# Side-chain changes in a minibinder against superoxide dismutase

The target was a superoxide dismutase from Flavobacteriaceae.

Target sequence: METIKLKISLESKGERQSKGVAYFKQEGETVYFDAKTKGLTPGTHAIHIHEKADCASPDGKSAGGHWNPTFENHGQWGSEKGYHKGDIGNFTVDKNGIGAISMSTDQWCIGCDDPAKNILGKAVIIHQGEDDLSSQPSGAAGARVSCGGIIQ

Starting binder, the initial template: QMEFSPEQEELLRRFREAEAAGDDDEAIDVLLELMELADDDEQLRLFMSLFDRYVPEIRERNQ

The predicted pose of the binder on its target:
Amino acid sequence: METIKLKISLESKGERQSKGVAYFKQEGETVYFDAKTKGLTPGTHAIHIHEKADCASPDGKSAGGHWNPTFENHGQWGSEKGYHKGDIGNFTVDKNGIGAISMSTDQWCIGCDDPAKNILGKAVIIHQGEDDLSSQPSGAAGARVSCGGIIQ
Amino acid sequence: QMEFSPEQEELLRRFREAEAAGDDDEAIDVLLELMELADDDEQLRLFMSLFDRYVPEIRERNQ
């Protein structure tokens, strides 16, 4: 089994200054994800995968909407009521603006032929607000404050 | 054996100085730069593990 690795720079969007690094590693059918951030406001922030590796616009909207290749409702990861393939969820940022999140899944791939799994050409987006895990289409998470293209 | 480039060595020196000074803001900035420059998975995991030492409670909660 080949190991495929991908490192992503997370750049600030809007008026907030933040920075970060995200990392994807595929081993067999499992993709591991790890992100480290600085400069976000303390509290809970939503993190999602969006449609396009395009962080050019100042507000991050160039990345498009949530990556939702199976045309499901937005939701909590793993919910039987539905969730987007990009619905990573929430993570906590501490009082100093520092955050870290990791997860793994067999529902993504790095560069495979399945468009419902392939994360290449998509973007990691962190939102200012919390994902309420139910509001359509994006969990009412608010403005995009960090963006990184998932590009080899 | 893990080897570092001259640029990485300079950043590691800055990191150690920031640690000694208790300057967490600088230490974290340098660690993010080291992650950007990491040449392989072993280096990247080291720098991420050093970063996690600054936020162990958050890292545990978000896993």
């Amino acid at each position: 089994m080949e190991t495929i690795k991908l490192k992503i720079s997370l750049e600030s969007k809007g008026e907030r200054q933040s920075k970060g690094v995200a990392y994807f590693k595929q081993e067999g059918e499992t993709v591991y994800f790890d992100a480290k951030t600085k400069g976000l406001t303390p509290g809970t922030h939503a993190i999602h995968i969006h449609e396009k590796a395009d962080c050019a616009s100042p507000d991050g909207k160039s990345a498009g909407g949530h990556w939702n290749p199976t045309f499901e409702n937005h939701g909590q990861w793993g919910s039987e009521k539905g969730y987007h393939k990009g619905d990573i969820g929430n993570f906590t940022v501490d009082k100093n603006g520092i955050g870290a999140i990791s997860m793994s899944t067999d529902q993504w791939c790095i560069g495979c032929d399945d468009p419902a799994k392939n994360i290449l050409g998509k973007a990691v987006i962190i939102h200012q607000g919390e994902d309420d895990l139910s509001s359509q289409p994006s969990g009412a998470a608010g403005a995009r404050v960090s963006c990184g293209g998932i590009i080899q | 054996q893990m080897e570092f480039s001259p640029e990485q060595e300079e950043l590691l020196r800055r990191f150690r100085e920031a640690e000694a000074a208790g300057d967490d803001d600088e230490a974290i900035d340098v660690l993010l730069e080291l992650m950007e420059l990491a040449d392989d998975d072993e280096q990247l995991r080291l720098f991420m593990s050093l970063f996690d030492r600054y936020v162990p409670e958050i890292r545990e909660r978000n896993q």

All structures and binding outcomes here were estimated from computed predictions, and none was measured.

## Helices 2 and 3 against the target's strands

The first mutant combined D29N, D41V and I58L. The binder's Asp29 had formed salt bridges with target Lys19 and Lys38, Asp41 had met target Lys5 and hydrogen-bonded to Tyr23, and Ile58 had grazed target Ala100. The score was essentially unchanged, and the template stayed. Asn29 exchanged the salt bridges for a hydrogen bond to Lys38, Val41 kept only Lys5, and Leu58 reached target Thr92, Asp94, Ile98 and Gly99. The added packing may have offset the polar losses.

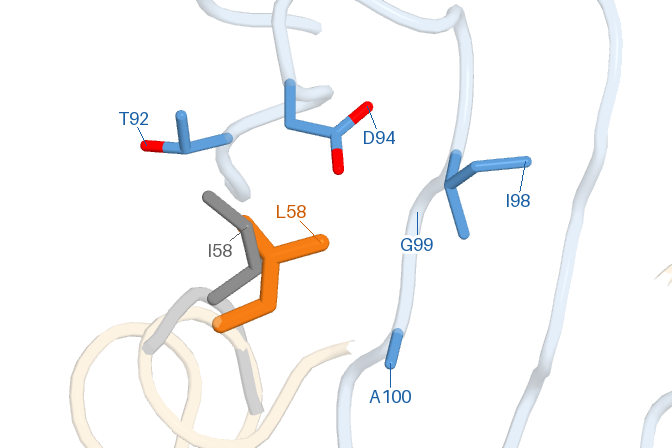
I58L near Thr92, Asp94 and Ile98, with the old side chain gray, the new one orange and target residues blue. Dashes in these pictures mark polar contacts in a single prediction; the discussion ignores those that don't recur across predictions.

Next came E36D, M48K and I58S. The binder's Glu36 had hydrogen-bonded to target Ser9 and, through the backbone, to Lys7, while touching Val21; Met48 had lain against target Tyr23, Asp34 and Lys36. This mutant was far inferior by the score. The pose shifted, the shorter Asp36 retained only the backbone bond, and Ser58 bonded to the backbone of target Ala100. Lys48 paired with Asp34, but placing its charge beside Lys36 may have been costly.

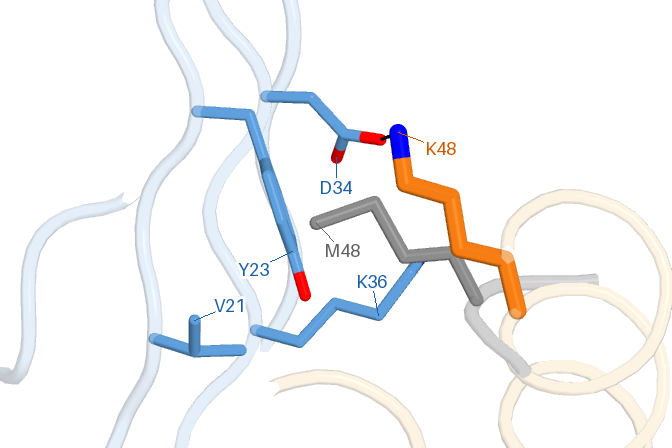
M48K among target Tyr23, Asp34 and Lys36.

M35W, M48A and I58M altered both interface methionines along with Ile58. The binder's Met35 had packed against target Val21 and Lys36 and made a backbone hydrogen bond to Lys7. The score placed the mutant far below the template. Trp35 spread onto target Tyr23 and Asp34 and Met58 rested on Ala100, but Ala48 scarcely reached Lys36. Binder residues 41 and 44 also lost contacts, suggesting that the tryptophan could not substitute for the packing of Met48.

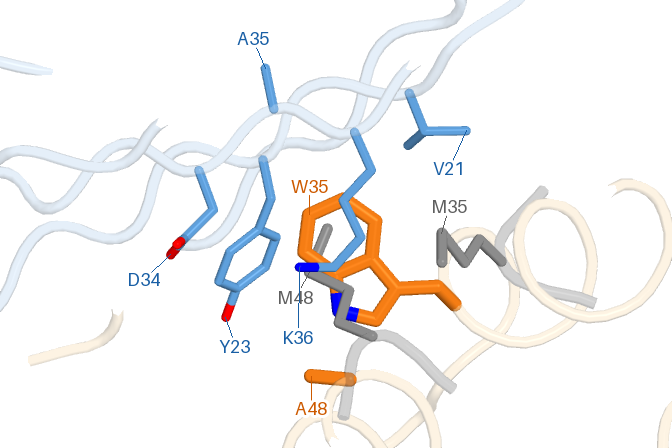
M35W and M48A beside target Val21, Tyr23, Asp34 and Lys36.

E36F, M48D and V55M revisited Glu36 and Met48 and replaced Val55, which had only brushed target Ile98 and Ala100. The result was inferior by the score. Phe36 packed on target Lys7, Ile8 and Val21, and Met55 on Ile98, Gly99 and Ala100. Asp48 formed a salt bridge with Lys36 but gave up the methionine's packing, a loss that plausibly outweighed those gains.

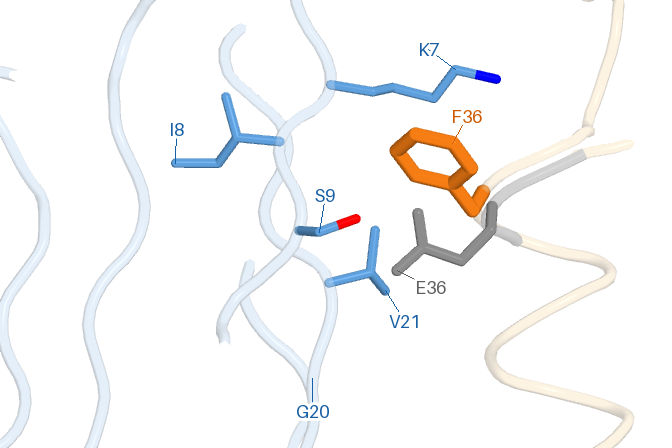
E36F near target Lys7, Ile8 and Val21.

The single mutation F51H replaced a ring that had rested on target Lys36 and Ile98. By the score, it was inferior to the template. His51 kept Lys36 but lost Ile98, probably because a smaller, more polar ring suited that aliphatic side chain less well.

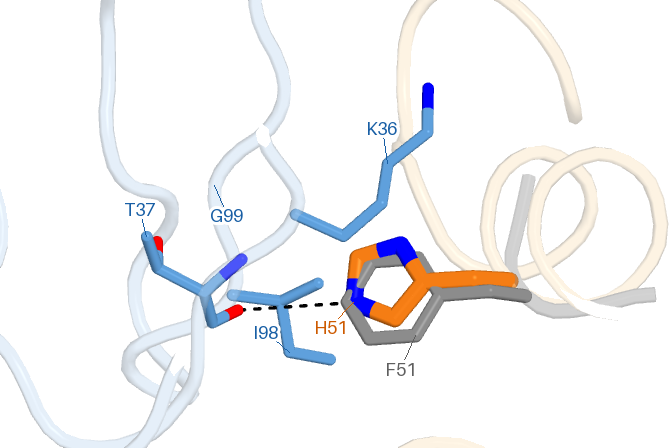
F51H beside target Lys36 and Ile98.

E36M, D41E and V55A were then combined, at binder positions that had touched target Lys7, Ser9 and Val21; Lys5 and Tyr23; and, faintly, Ile98 and Ala100, respectively. The mutant proved superior by the score and became the template. Met36 kept the backbone bond and packed on Lys7, Ile8 and Val21. The longer Glu41 formed salt bridges with Lys5 and target Lys25, while Ala55 settled on Ile98. Both nonpolar packing and charge pairing could have helped, and their shares were not separated.

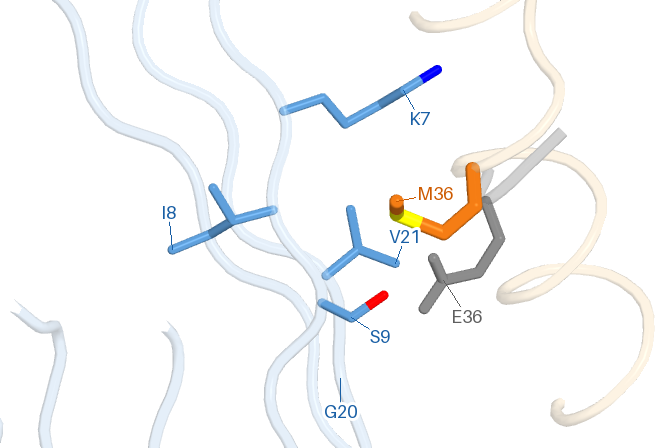
E36M against target Lys7, Ile8 and Val21.

M48R, Y54V and R61Y followed. Met48 still covered target Tyr23, Asp34 and Lys36, Tyr54 lightly touched target Asp94 and Ile98, and Arg61 had no stable partner. This combination was markedly inferior by the score. Arg48 paired with Asp34 but left Tyr23, Val54 made no lasting contact, and Tyr61 met target Thr92 and Asp94. As with lysine, a salt bridge from position 48 seemed a poor exchange for an uncharged chain.

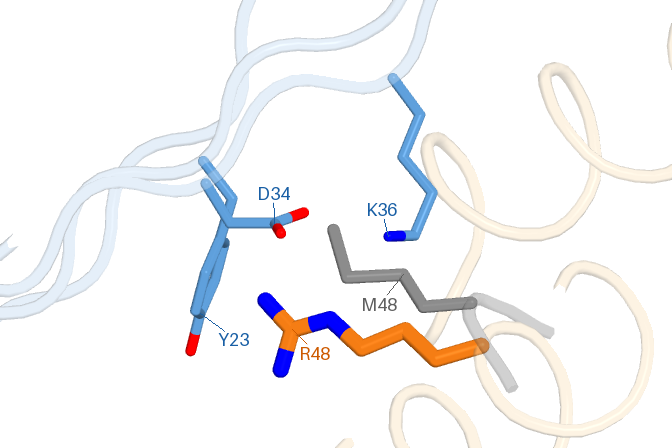
M48R near target Tyr23, Asp34 and Lys36.

## The Lys38 and Tyr23 flanks

I28L, made alone, changed the branching of a binder residue lying on target Lys38 and Ile98. The score rated it superior, and it was adopted as the template. Leu28 had the same partners, but binder Asp29, Glu41 and Phe51 gained packing on target Lys19, Tyr23 and Thr37, respectively, while Leu32 lost target Lys36 and Met48 lost Tyr23. Leucine's greater helical preference or a subtle reseating might account for the gain, which the contacts did not settle.

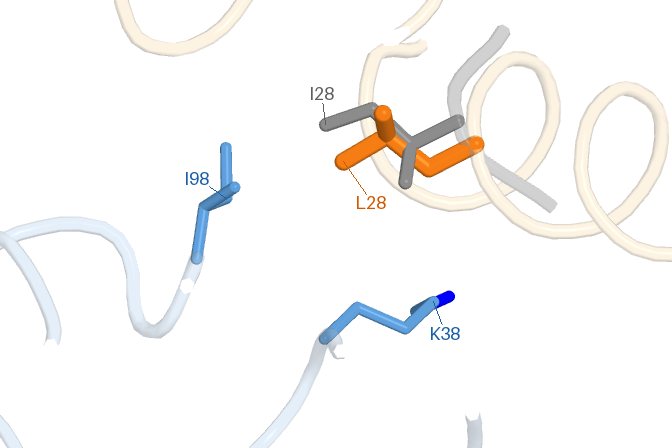
I28L against target Lys38 and Ile98.

R14Q, R45Q and I58M were tested together. Binder Arg14 had no steady target contact, Arg45 paired with target Asp34 while lying near the like-charged Lys25, and Ile58 now touched target Val93, Asp94 and Ala100. The score was comparable, so the template was retained. Neither glutamine engaged the target, and Met58 packed on Asp94, Gly99 and Ala100. Removing an attraction and a repulsion together at position 45 may have had little net effect.

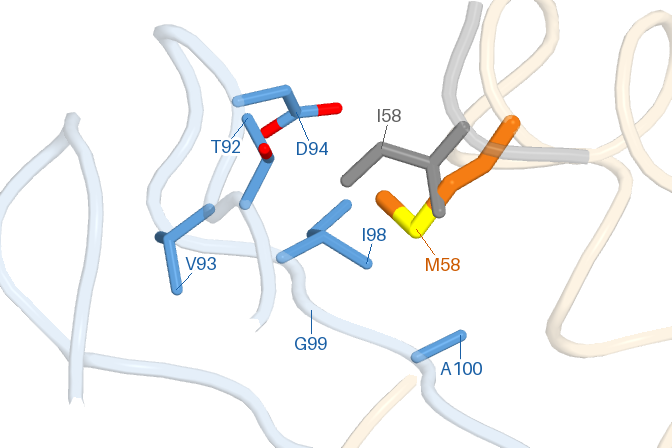
I58M near target Val93, Asp94, Gly99 and Ala100.

Another mutant carried R16E, E17A and L44M. Of the three original residues only Leu44 had a steady partner, target Tyr23. This mutant was level with the template by the score and was not kept. The helix 1 positions remained uninvolved, Met44 added target Lys7, and Met48 regained Tyr23. Binder Met35, however, lost its backbone bond to Lys7, perhaps cancelling the benefit.

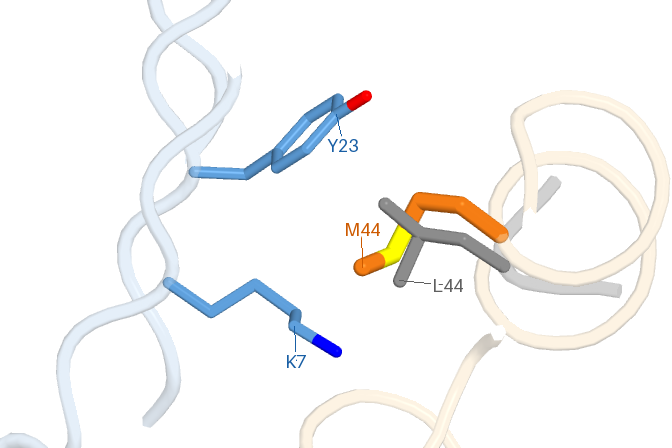
L44M beside target Lys7 and Tyr23.

L28F, E41G and R61N replaced the leucine on target Lys38 and Ile98, the glutamate on target Tyr23 and Lys25, and an arginine now hydrogen-bonded to target Thr92. The mutant was greatly inferior by the score. Phe28 kept both partners and Asn61 still touched Thr92, but Gly41 merely grazed target Lys5. Losing the Lys25 salt bridge and putting glycine in a helix were likely costs, although the bulkier Phe28 could also have contributed.

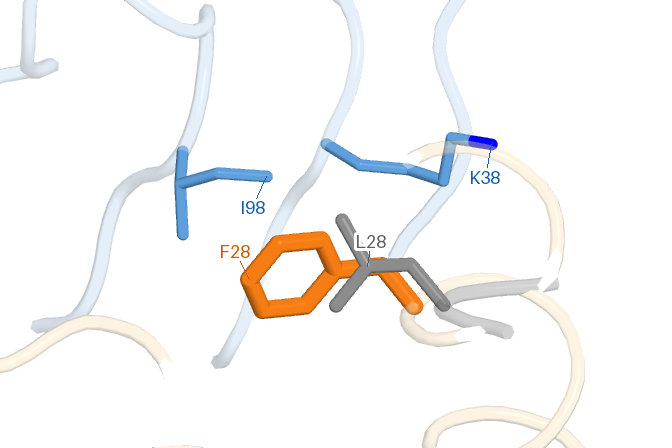
L28F against target Lys38 and Ile98.

L44M, at the contact with target Tyr23, was then joined to E7R and P56A, whose original residues had no steady target contact. Superior by the score, this mutant took over as the template. Met44 again reached target Lys7, Met48 recovered Tyr23, and binder Ile58 met target Asn96, while Arg7 and Ala56 made no lasting contact. Since L44M had brought no gain with other companions, the remaining mutations may have mattered, perhaps because removing proline regularized helix 3.

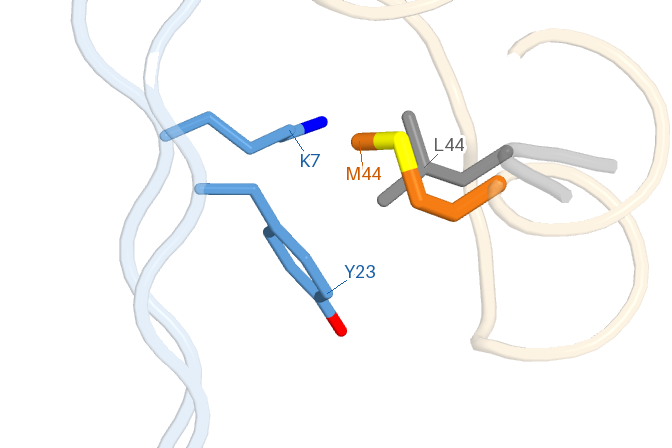
L44M between target Lys7 and Tyr23.

## The Val21 patch and the interface rim

M35R, M36R and F51L changed three nonpolar contacts. Met35 had covered target Val21 and Lys36, Met36 target Lys7, Ile8 and Val21, and Phe51 target Lys36 and Ile98. The score was far inferior to the template's. No reliable binding arrangement was predicted, so new contacts could not be assigned. Two arginines facing a nonpolar patch bordered by lysines would be expected to bind poorly, though the loss of the ring may have added to the effect.

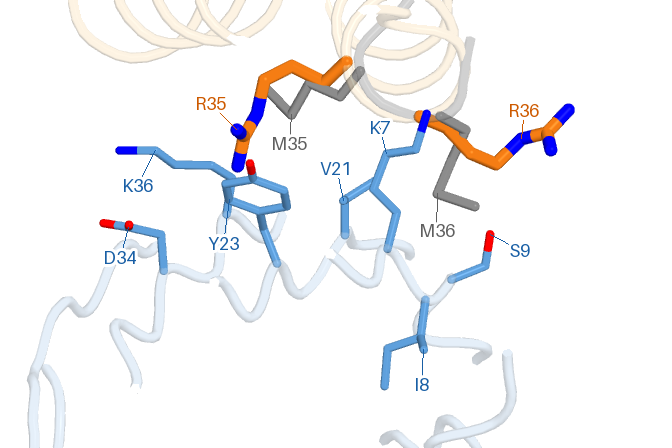
M36R and M35R near target Lys7, Val21 and Lys36, with the mutant superimposed on the template's pose.

N62R altered a residue near the binder's C terminus that hydrogen-bonded to target Asn96. The score did not distinguish it from the template, which remained in place. Arg62 preserved the bond and added packing on Asn96, while binder Leu32 lost target Lys36. This loop contact apparently accepted either polar side chain.

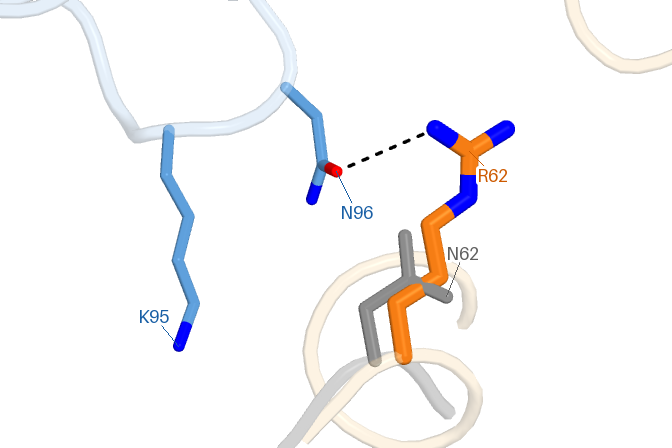
N62R beside target Lys95 and Asn96.

In the mutant with M35W, E41D and I58M, the replaced residues had touched target Val21 and Lys36, Tyr23 and Lys25, and Asn96, respectively. It came out inferior by the score. Trp35 added target Tyr23, Asp34 and Ala35 and a backbone bond to Lys7, and Met58 added Ile98. The shorter Asp41 paired with target Lys5 in place of Lys25. Binder Met48 lost Tyr23, suggesting that the tryptophan crowded its neighbor.

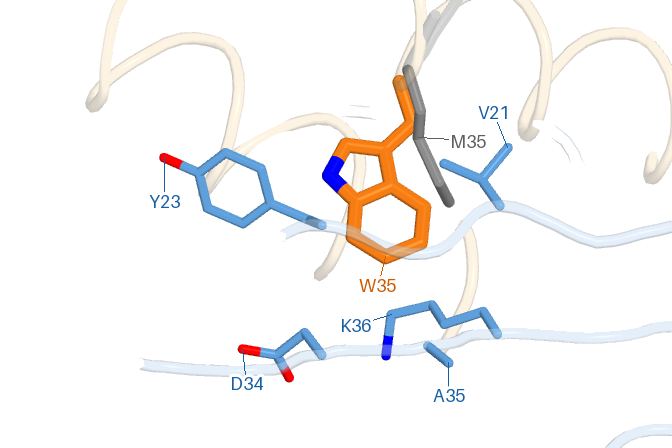
M35W among target Val21, Tyr23, Asp34 and Lys36.

M35L, E41Q and A55V again changed the methionine on target Val21 and Lys36 and the glutamate on Tyr23 and Lys25, together with the alanine on target Ile98. The score judged the mutant inferior. Leu35 gained a backbone bond to target Lys7 but lost Lys36, and Val55 still met Ile98. Gln41 made only glancing contacts, which suggested that glutamate's length was of little use without its charge.

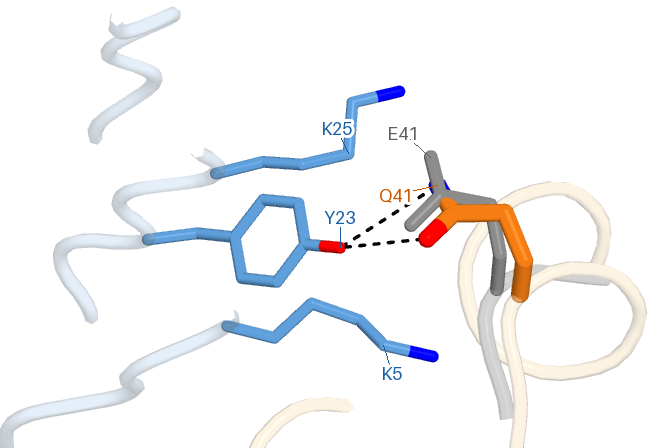
E41Q near target Lys5, Tyr23 and Lys25.

A38D, D40E and D52G involved the binder's loop and helix 3. Ala38 had made a backbone hydrogen bond to target Lys7, Asp40 had skimmed target Lys5, and Asp52 had formed a salt bridge with target Lys36. This mutant was inferior by the score and was set aside. Asp38 kept the backbone bond, whereas Glu40 and Gly52 had no stable partner. The missing salt bridge and a glycine within the helix were the likeliest causes.

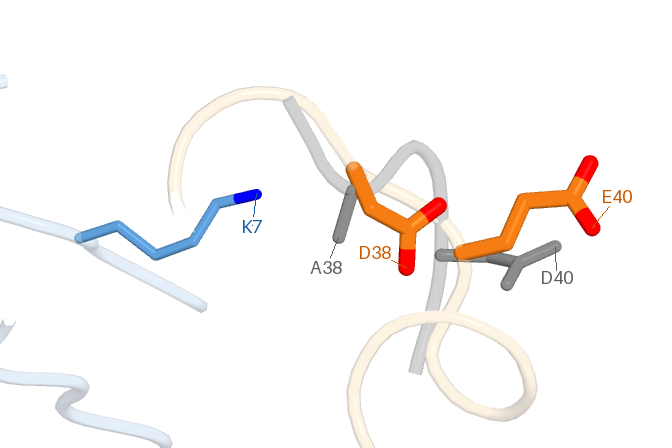
A38D and D40E near target Lys7.

## Preferences of the target surface

The best design carried E7R, I28L, E36M, D41E, L44M, V55A and P56A. It was far superior to the starting binder by the score, with a confidently predicted interface.

Final binder: QMEFSPRQEELLRRFREAEAAGDDDEALDVLLELMMLADDEEQMRLFMSLFDRYAAEIRERNQ

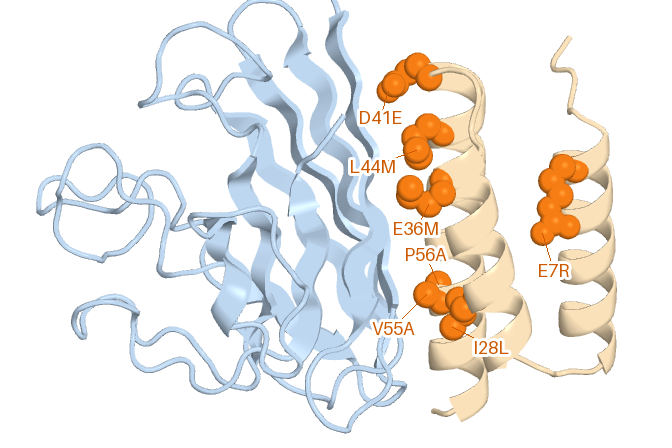
The whole final complex, with the target pale blue, the binder pale orange and side chains differing from the start as orange spheres.

The predictions favored a nonpolar binder face laid across target Val21, Tyr23, Ile98 and the hydrocarbon stems of the surrounding lysines. Leucines at binder positions 28 and 32, methionines at 35, 36, 44 and 48, phenylalanine at 51 and alanine at 55 supplied it. Acidic residues met the lysine charges: binder Asp25 and Asp29 at target Lys38, Asp29 also at Lys19, Glu41 at Lys25, and Asp52 at Lys36. Binder residues 36 and 38 held target Lys7 through backbone hydrogen bonds, and Arg59 paired with target Asp94. Positions 45, 58 and 62 appeared more tolerant.

The predictions disfavored histidine at binder position 51 and every mutant that replaced Met35 or Met48, even where a new salt bridge formed. Arginines facing target Val21, glycine at binder position 41 or 52, and shortening or neutralizing Glu41 also accompanied inferior scores. Only the preferences for Leu28 over isoleucine and Phe51 over histidine were isolated by single mutations; the others were inferred from combinations.